# Mutations in a helical minibinder against a Hymenobacter CHRD domain-containing protein

The binder covers a patch of strands and loops on a CHRD domain-containing protein from Hymenobacter. The strands present histidine, tyrosine and asparagine side chains, while the loops offer glycines, alanines, a valine, prolines and a glutamine.

Target sequence: MKKAYLYLALSAATLFTACSKDDETTAPAATTTETTATINGAQQTPANNSTATGTFTGTYNSGTKQLAYTVTYQGITATAGHIHLGGPGVAGGVAVPFDKLASPITGTVTLTADQADKLLTNGLYVNIHSAAYPQGEIRGDIRKK

The binder has 63 residues and meets this surface with two helices and its C-terminal residue.

Starting binder sequence: SVYMSEEELREVEERIIEILRRKVKRLEEEEKRRGSLSPRERRALERYREALAIIIKAYAWFF

Backbone model:
């Protein structure tokens, strides 16, 4: 009995062809918000003394609800990485999985309304996992700037 | 899993991770002490690392 069945079904779910484009006669002016994080062991839950480091940068467009991001990191052999729901000191579930882990990790994702709210209110973090730290080696709490 | 709760699944994953981490650590320490591994030991280390990466990817979903 392989665990892969369970996780395959969950991770592919909701890439949607959203179809709410038929009648927005006056879309609000789009804004962009720059977001950033330093990524390290001190922000992890619990904190650790890993010497690995990284950075997150992301540009959020409110008109498209798209977040375009870049994660760089060094000093770690990553086994998994994601953006998670949770504020500083809190562990939570996956919001955005990273498919490819080689640094730099780049991507563009359309956020749900809840994810966008969390992005703008310090409610998302980047987590990079390793064999030595299966629950996460380095963490970066995302903030506006 | 058809018959496992999320908590039971997480606990199984933690146990498997711990077993695999010990196997990897033992072979890495042996390589450091001896300067090399036999071909059989090298293959085992590679297999354990591969299995560990797979299981951590699933486990990491919750953290």
């Amino acid at each position: 009995m392989k665990k892969a069945y369970l996780y395959l079904a969950l991770s592919a779910a909701t890439l949607f062809t959203a179809c709410s484009k038929d009648d927005e006669t006056t879309a609000p002016a789009a804004t962009t918000t720059e977001t950033t994080a330093t990524i390290n062991g001190a922000q992890q839950t619990p904190a650790n003394n890993s010497t690995a480091t990284g950075t997150f940068t992301g540009t959020y467009n409110s008109g498209t609800k798209q977040l375009a991001y870049t994660v760089t990191y060094q000093g770690i052999t990553a086994t998994a990485g994601h953006i998670h729901l949770g504020g500083p000191g809190v562990a939570g579930g996956v919001a955005v999985p990273f498919d490819k882990l080689a640094s730099p990790i780049t991507g563009t994702v359309t956020l749900t309304a809840d994810q966008a709210d969390k992005l703008l209110t310090n409610g998302l973090y980047v987590n990079i996992h390793s064999a030595a730290y299966p629950q996460g080696e380095i963490r970066g709490d995302i903030r506006k700037k | 899993s058809v018959y496992m709760s999320e908590e039971e699944l997480r606990e199984v994953e933690e146990r498997i991770i711990e077993i695999l981490r010990r196997k990897v650590k033992r072979l890495e320490e042996e390589e450091k002490r001896r300067g090399s591994l036999s071909p059989r030991e090298r293959r085992a280390l590679e297999r354990y690392r591969e299995a560990l990466a797979i299981i951590i990817k699933a486990y990491a979903w919750f953290f």

All structures and binding outcomes described here come from computation, not from experiment. Each step mutates the parent sequence, meaning the best design up to that point, and is judged against it.

## Step 1: W61→I

Where W61→I is made, the binder's predicted affinity slips. In the parent sequence, W61 sits near the end of helix 2 and rests against target V94 and P97. The isoleucine variant cannot be placed reliably on the target, so its contacts are unknown. Isoleucine is hydrophobic but shorter and branched near the backbone, and it may not reach the same surface. W61 is retained.

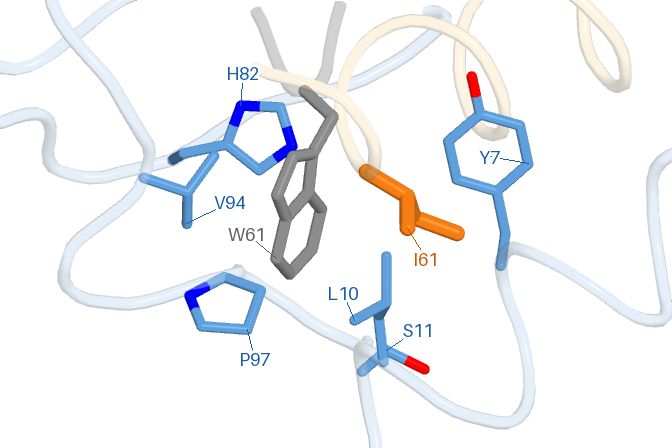
W61→I laid onto the parent's pose near target H82, V94 and P97, with the old side chain in gray, the new one in orange and target residues in blue. Dashes in these pictures mark polar contacts in a single prediction; the discussion ignores those that don't recur across predictions.

## Step 2: E14→D and A58→M

Looking at E14→D with A58→M, the computed binding verdict is unfavorable. Binder E14, on helix 1, only grazes target Q135, and A58, on helix 2, has no persistent contact with the target. No dependable bound structure emerges for the variant. Aspartate is a poorer helix former than glutamate, and methionine adds bulk, but the contacts do not explain the loss or assign it to either mutation. Neither is kept.

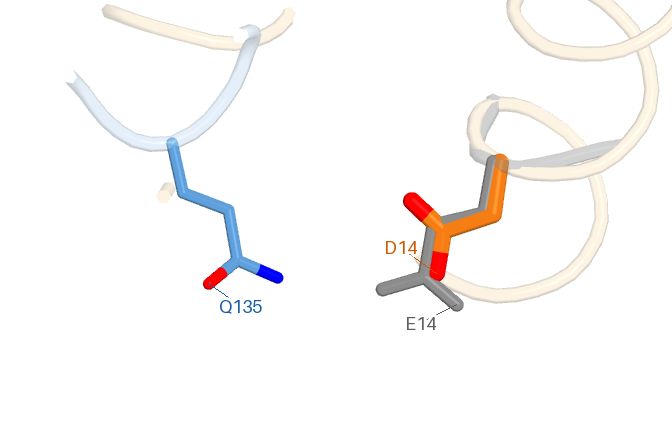
E14→D laid onto the parent's pose, beside target Q135.

## Step 3: Y59→Q

The Y59→Q variant is predicted to associate with the target less readily than the parent sequence. Y59, on helix 2, lies against target P134 and Q135 and forms a hydrogen bond with Q135. With glutamine, the binding geometry becomes uncertain. Glutamine can also form hydrogen bonds, but it lacks the aromatic face that pairs well with proline, which suggests that the ring matters here. Y59 stays.

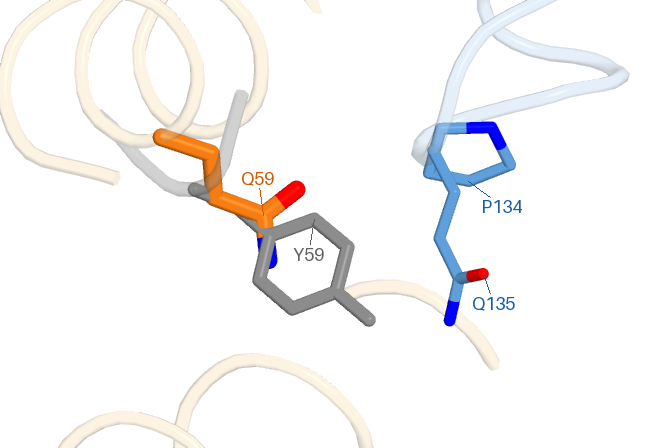
Y59→Q superimposed on the parent's pose, with target P134 and Q135.

## Step 4: E14→T and A58→F

With the parent sequence as the baseline, E14→T plus A58→F lowers modelled affinity for the target. Both binder positions are peripheral, with only E14 brushing target Q135, and the variant has no well-defined placement. A β-branched threonine could weaken helix 1, or a phenylalanine could crowd its neighbors on helix 2; this step cannot separate the two. The parent sequence is unchanged.

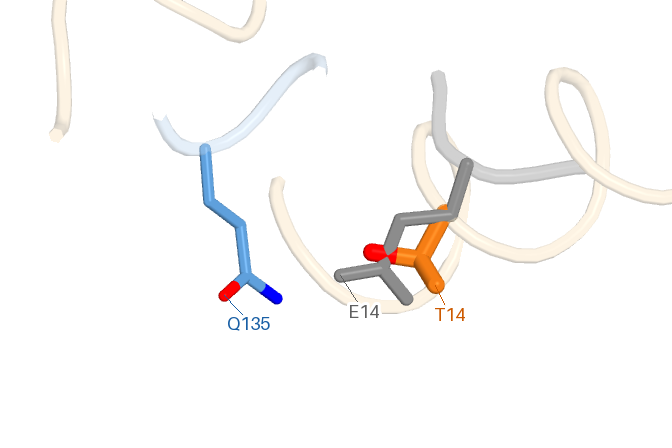
E14→T and nearby target Q135.

## Step 5: L9→F

In this model, L9→F appears to leave the binder worse at binding the target. Binder L9, early in helix 1, makes only glancing contact with L6 near the target's N terminus. The variant's complex is too uncertain to interpret, and so faint an original contact does not account for the decline. The mutation is discarded.

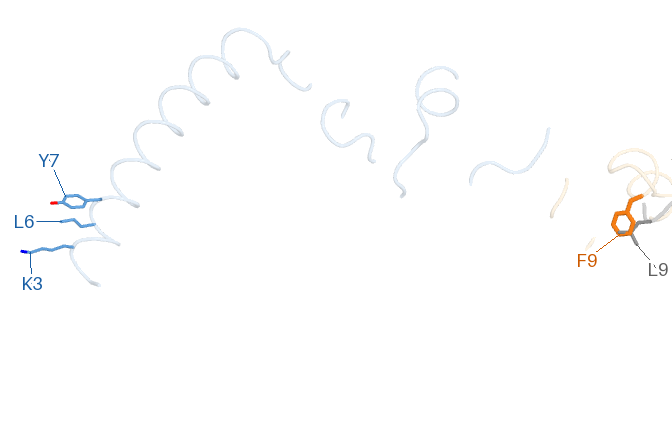
L9→F with target K3, L6 and Y7.

## Step 6: L52→H

For L52→H, the predicted consequence is that binding worsens. L52, on helix 2, sits against target A131, a natural pairing of leucine with a small nonpolar side chain. The histidine variant yields no trustworthy binding mode. A polar, rigid imidazole is plausibly a poorer partner for the alanine methyl group. L52 is retained.

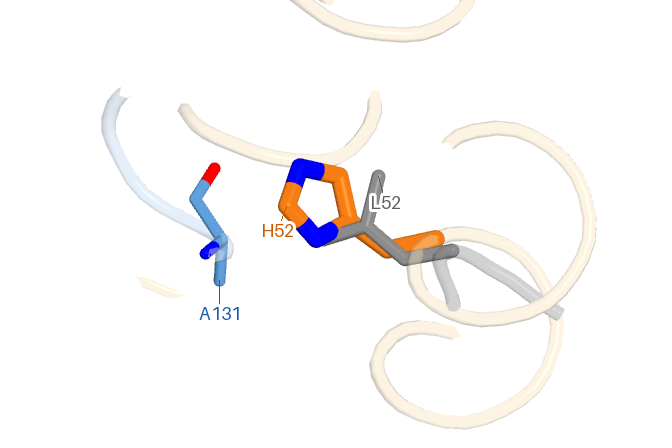
L52→H next to target A131.

## Step 7: L9→E and A60→S

Where L9→E and A60→S are made together, predicted affinity climbs. On helix 1, the faint contact of binder L9 with target L6 disappears, and E9 has no lasting partner on the target. On helix 2, S60 rests against target H129, as A60 does before it.

Serine adds a hydroxyl with little extra volume, which may suit a histidine neighbor, while glutamate may suit a helical position facing solvent. The contacts show no new interaction that explains the gain, and neither mutation can be credited alone. Both enter the parent sequence.

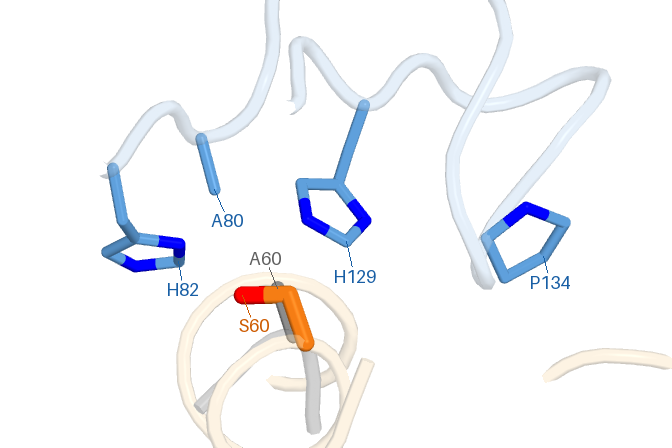
A60→S among target A80, H82, H129 and P134.

## Step 8: F62→M

For F62→M, the modelled verdict on binding is unfavorable. F62, at the end of helix 2, only skims target G92, and the position of the methionine variant on the target is unresolved. That marginal contact offers little explanation, although the ring might help to organize the binder's own C terminus. F62 stays.

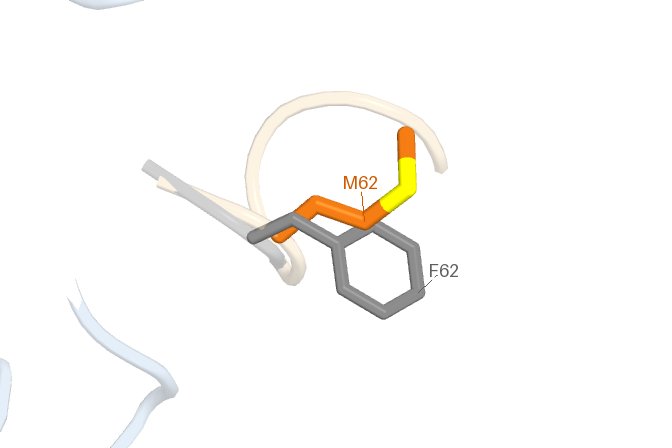
F62→M, with no target residue close enough to be drawn.

## Step 9: S60→T and F63→H

The variant carrying S60→T and F63→H is expected to associate far less readily than the parent sequence. Binder S60 contacts target H129. The terminal F63, just beyond helix 2, lies against target Q135 and hydrogen-bonds through its backbone to target Y125 and N127. No reliable complex is obtained after mutation.

Threonine's extra methyl group may crowd the site near H129. Histidine keeps the same backbone groups, but its more polar ring may seat the terminus differently. Either or both could be responsible, and neither is carried forward.

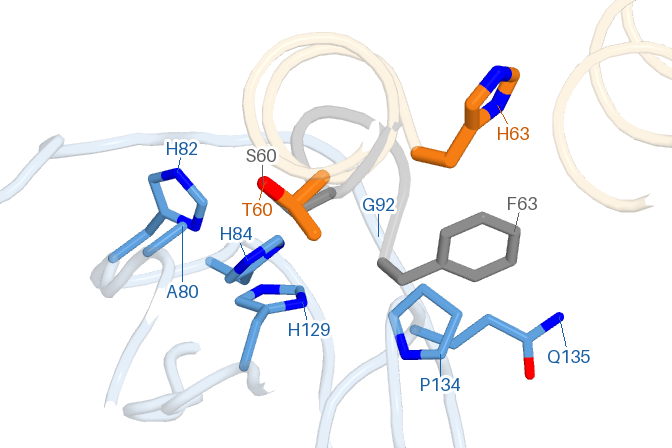
S60→T and F63→H with target residues including H82, H84, H129 and Q135.

## Step 10: S60→G

Relative to the parent sequence, S60→G sharply lowers predicted affinity. Glycine removes the side chain that meets target H129, and the variant cannot be positioned with confidence. It also makes the backbone more flexible, so both lost packing and fraying at the end of helix 2 are plausible causes. S60 is retained.

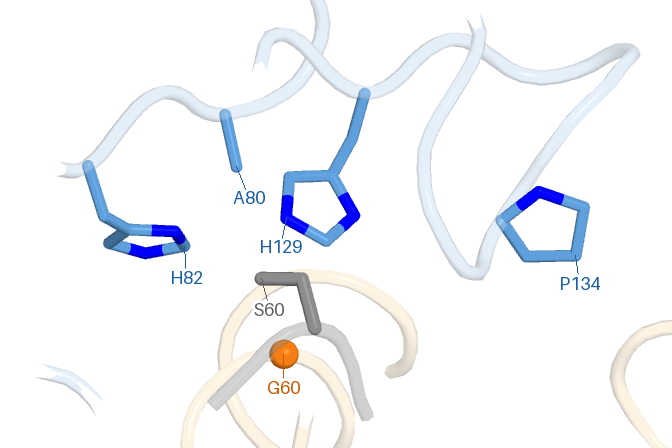
S60→G near target A80, H82, H129 and P134.

## Step 11: W61→R

In this model, W61→R appears to leave the binder better at binding the target. In the current parent sequence, W61 on helix 2 leans on target V94. R61 instead makes light contact across target H82, H84, G92, G93 and V94. Elsewhere, binder R21 regains a contact with target P134 that is also seen in the starting design.

A long, flexible side chain with a polar tip may suit this border of histidines and glycines. Together with the isoleucine result on an earlier parent sequence, this suggests that reach counts for more than hydrophobicity, although the gain could be partly indirect. R61 joins the parent sequence.

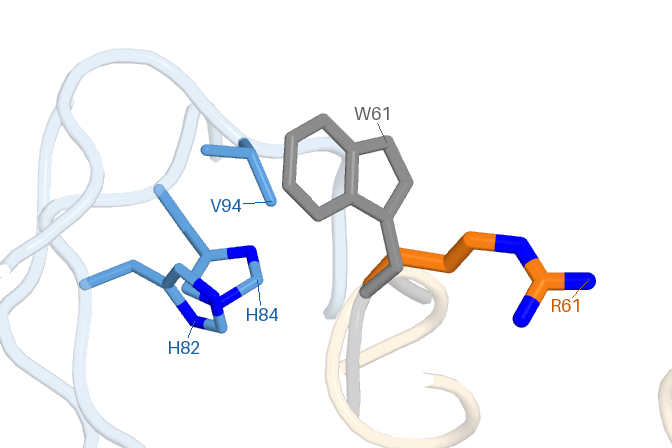
W61→R alongside target H82, H84 and V94.

## Step 12: I17→W and F63→Y

The computed consequence of I17→W with F63→Y is that binding worsens. On helix 1, W17 keeps the contact that I17 makes with target P134 and adds a hydrogen bond to the backbone of target A131. At the binder's terminus, Y63 behaves like F63, with backbone hydrogen bonding to target Y125 and N127 and packing against Q135.

Binder R21, however, loses its hydrogen bond to the backbone of target A132 and its contact with P134. The bulky indole, one helical turn away, may displace the arginine, though a cost from Y63 cannot be excluded. A new hydrogen bond thus has to be weighed against what its neighbors lose. Both mutations are dropped.

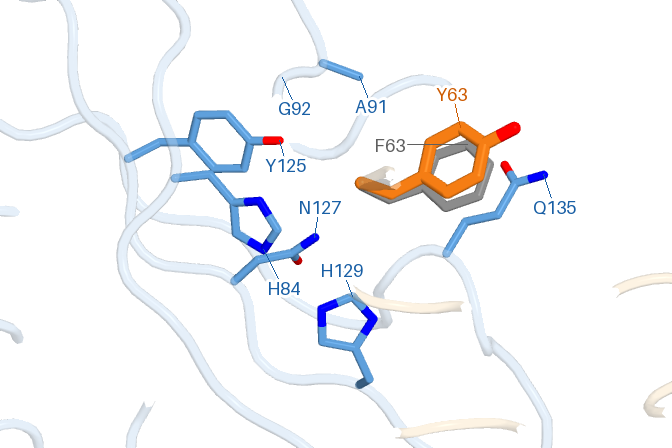
F63→Y with target residues including H84, Y125, N127 and Q135.

## Step 13: Y59→N and F63→H

Where Y59→N and F63→H are combined, predicted affinity falls steeply. Both original residues lie against target Q135; binder Y59 also covers P134, while the backbone of F63 engages Y125 and N127. The variant has no credible bound arrangement. Making both side chains smaller and more polar probably erodes packing around Q135. This agrees with the earlier losses involving these positions, but each mutation's share is unknown. The parent sequence stands.

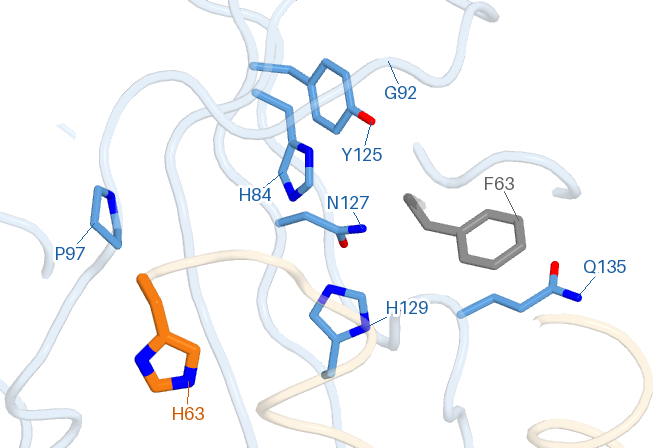
F63→H laid onto the parent's pose, with target residues including Y125, N127, H129 and Q135.

## Step 14: R21→Q

Looking at R21→Q, the predicted binding verdict is favorable. R21, on helix 1, hydrogen-bonds to the backbone of target A131 and A132 and touches P134. Q21 keeps only the hydrogen bonding to A131, so the contacts alone do not explain the improvement. One possibility is that a shorter, neutral amide satisfies the target backbone at a lower cost in desolvation and lost flexibility. Q21 is carried into the parent sequence.

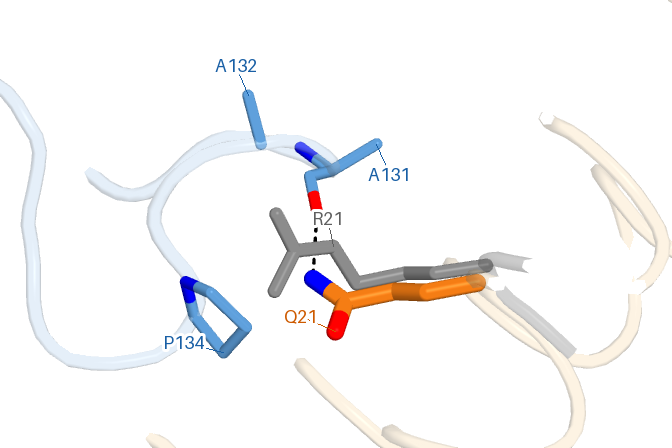
R21→Q facing target A131, A132 and P134.

## Step 15: V2→P

The V2→P variant is modelled to associate about as readily as the parent sequence. Position 2 lies in the binder's N-terminal loop, where neither valine nor proline keeps contact with the target. Proline's backbone constraint is presumably easy to accommodate outside the helices. With no clear gain, V2 remains.

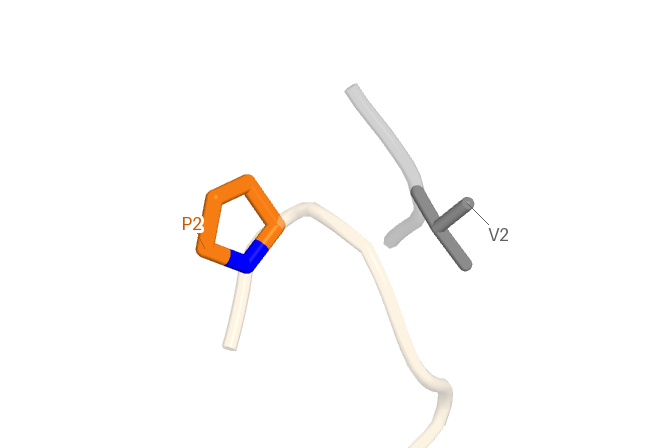
V2→P with the earlier binder laid onto the new pose and no target residue near enough to be drawn.

## Step 16: S60→V

Against the parent baseline, S60→V greatly lowers computed affinity. The serine on helix 2 sits against target H129, whereas the valine variant cannot be located reliably on the target. Valine is larger and β-branched, like the threonine introduced alongside F63→H. With alanine tolerated and glycine strongly disfavored, the results suggest a tight site that needs a side chain but has room only for a small one. S60 stays.

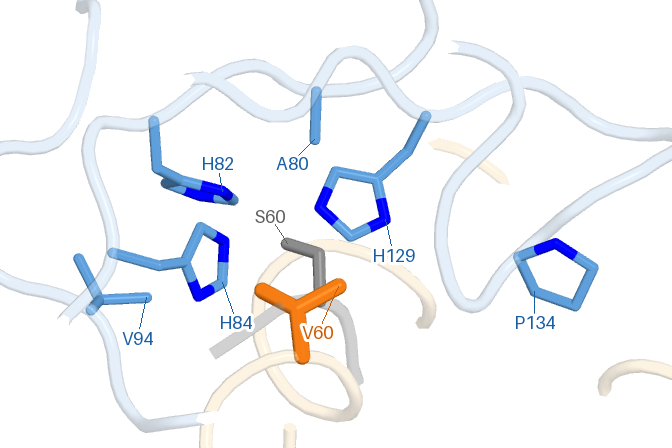
S60→V with target residues including A80, H82, H129 and P134.

## Step 17: Q21→F and I56→W

In this model, Q21→F with I56→W appears to leave the binder much worse at binding the target. Binder Q21 hydrogen-bonds to the backbone of target A131, and I56, on helix 2, nestles against A131 and P134. The variant's contacts cannot be determined with confidence. Phenylalanine cannot supply the side-chain hydrogen bond, and tryptophan may be too large for the space that isoleucine fills. The effects are not separated, and neither mutation is kept.

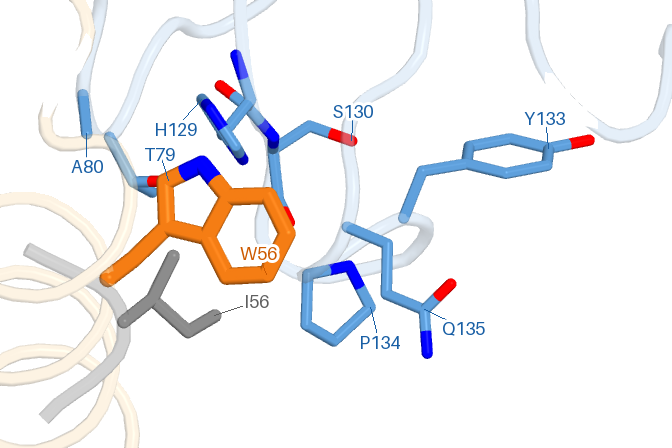
I56→W laid onto the parent's pose, with target residues including T79, H129, S130 and P134.

## The design with L9→E, R21→Q, A60→S and W61→R

The best design overall is the parent sequence established in step 14. It is predicted to bind far better than the starting design, and its interface is modelled with confidence.

Final binder sequence: SVYMSEEEEREVEERIIEILQRKVKRLEEEEKRRGSLSPRERRALERYREALAIIIKAYSRFF

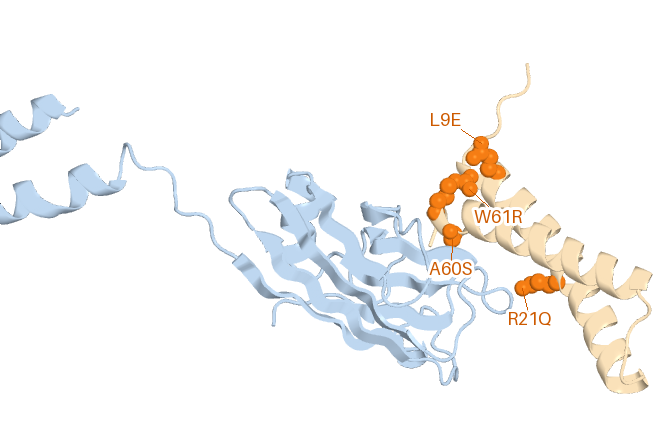
The whole final complex, with the target in pale blue, the binder in pale orange and the side chains that differ from the start as orange spheres.

## What this target wants from a binder

The predictions favor a binder that surrounds the target loop from A131 to Q135 with nonpolar surface. Binder I17, L52 and I56 supply medium-sized aliphatic side chains around target A131 and P134, and Y59 supplies an aromatic ring and a hydrogen bond to target Q135. At binder position 21, glutamine is preferred over arginine as a partner for the loop's backbone.

Toward the binder's C terminus, the favored arrangement has a small, unbranched residue at position 60 against target H129, and a long, polar arginine at position 61 near target H82, H84 and V94. Phenylalanine is preferred over methionine at position 62. F63 presents its backbone to target Y125 and N127, although its side chain is never varied alone. Away from the interface, binder E9 is favored in combination with S60.

The predictions argue against glycine or valine at binder position 60, histidine at 52, glutamine at 59, isoleucine at 61 and phenylalanine at 9. Paired mutations give more tentative warnings against bulky aromatics at 17, 21 and 56, threonine at 60, histidine or tyrosine at 63, and shortening E14 while enlarging A58.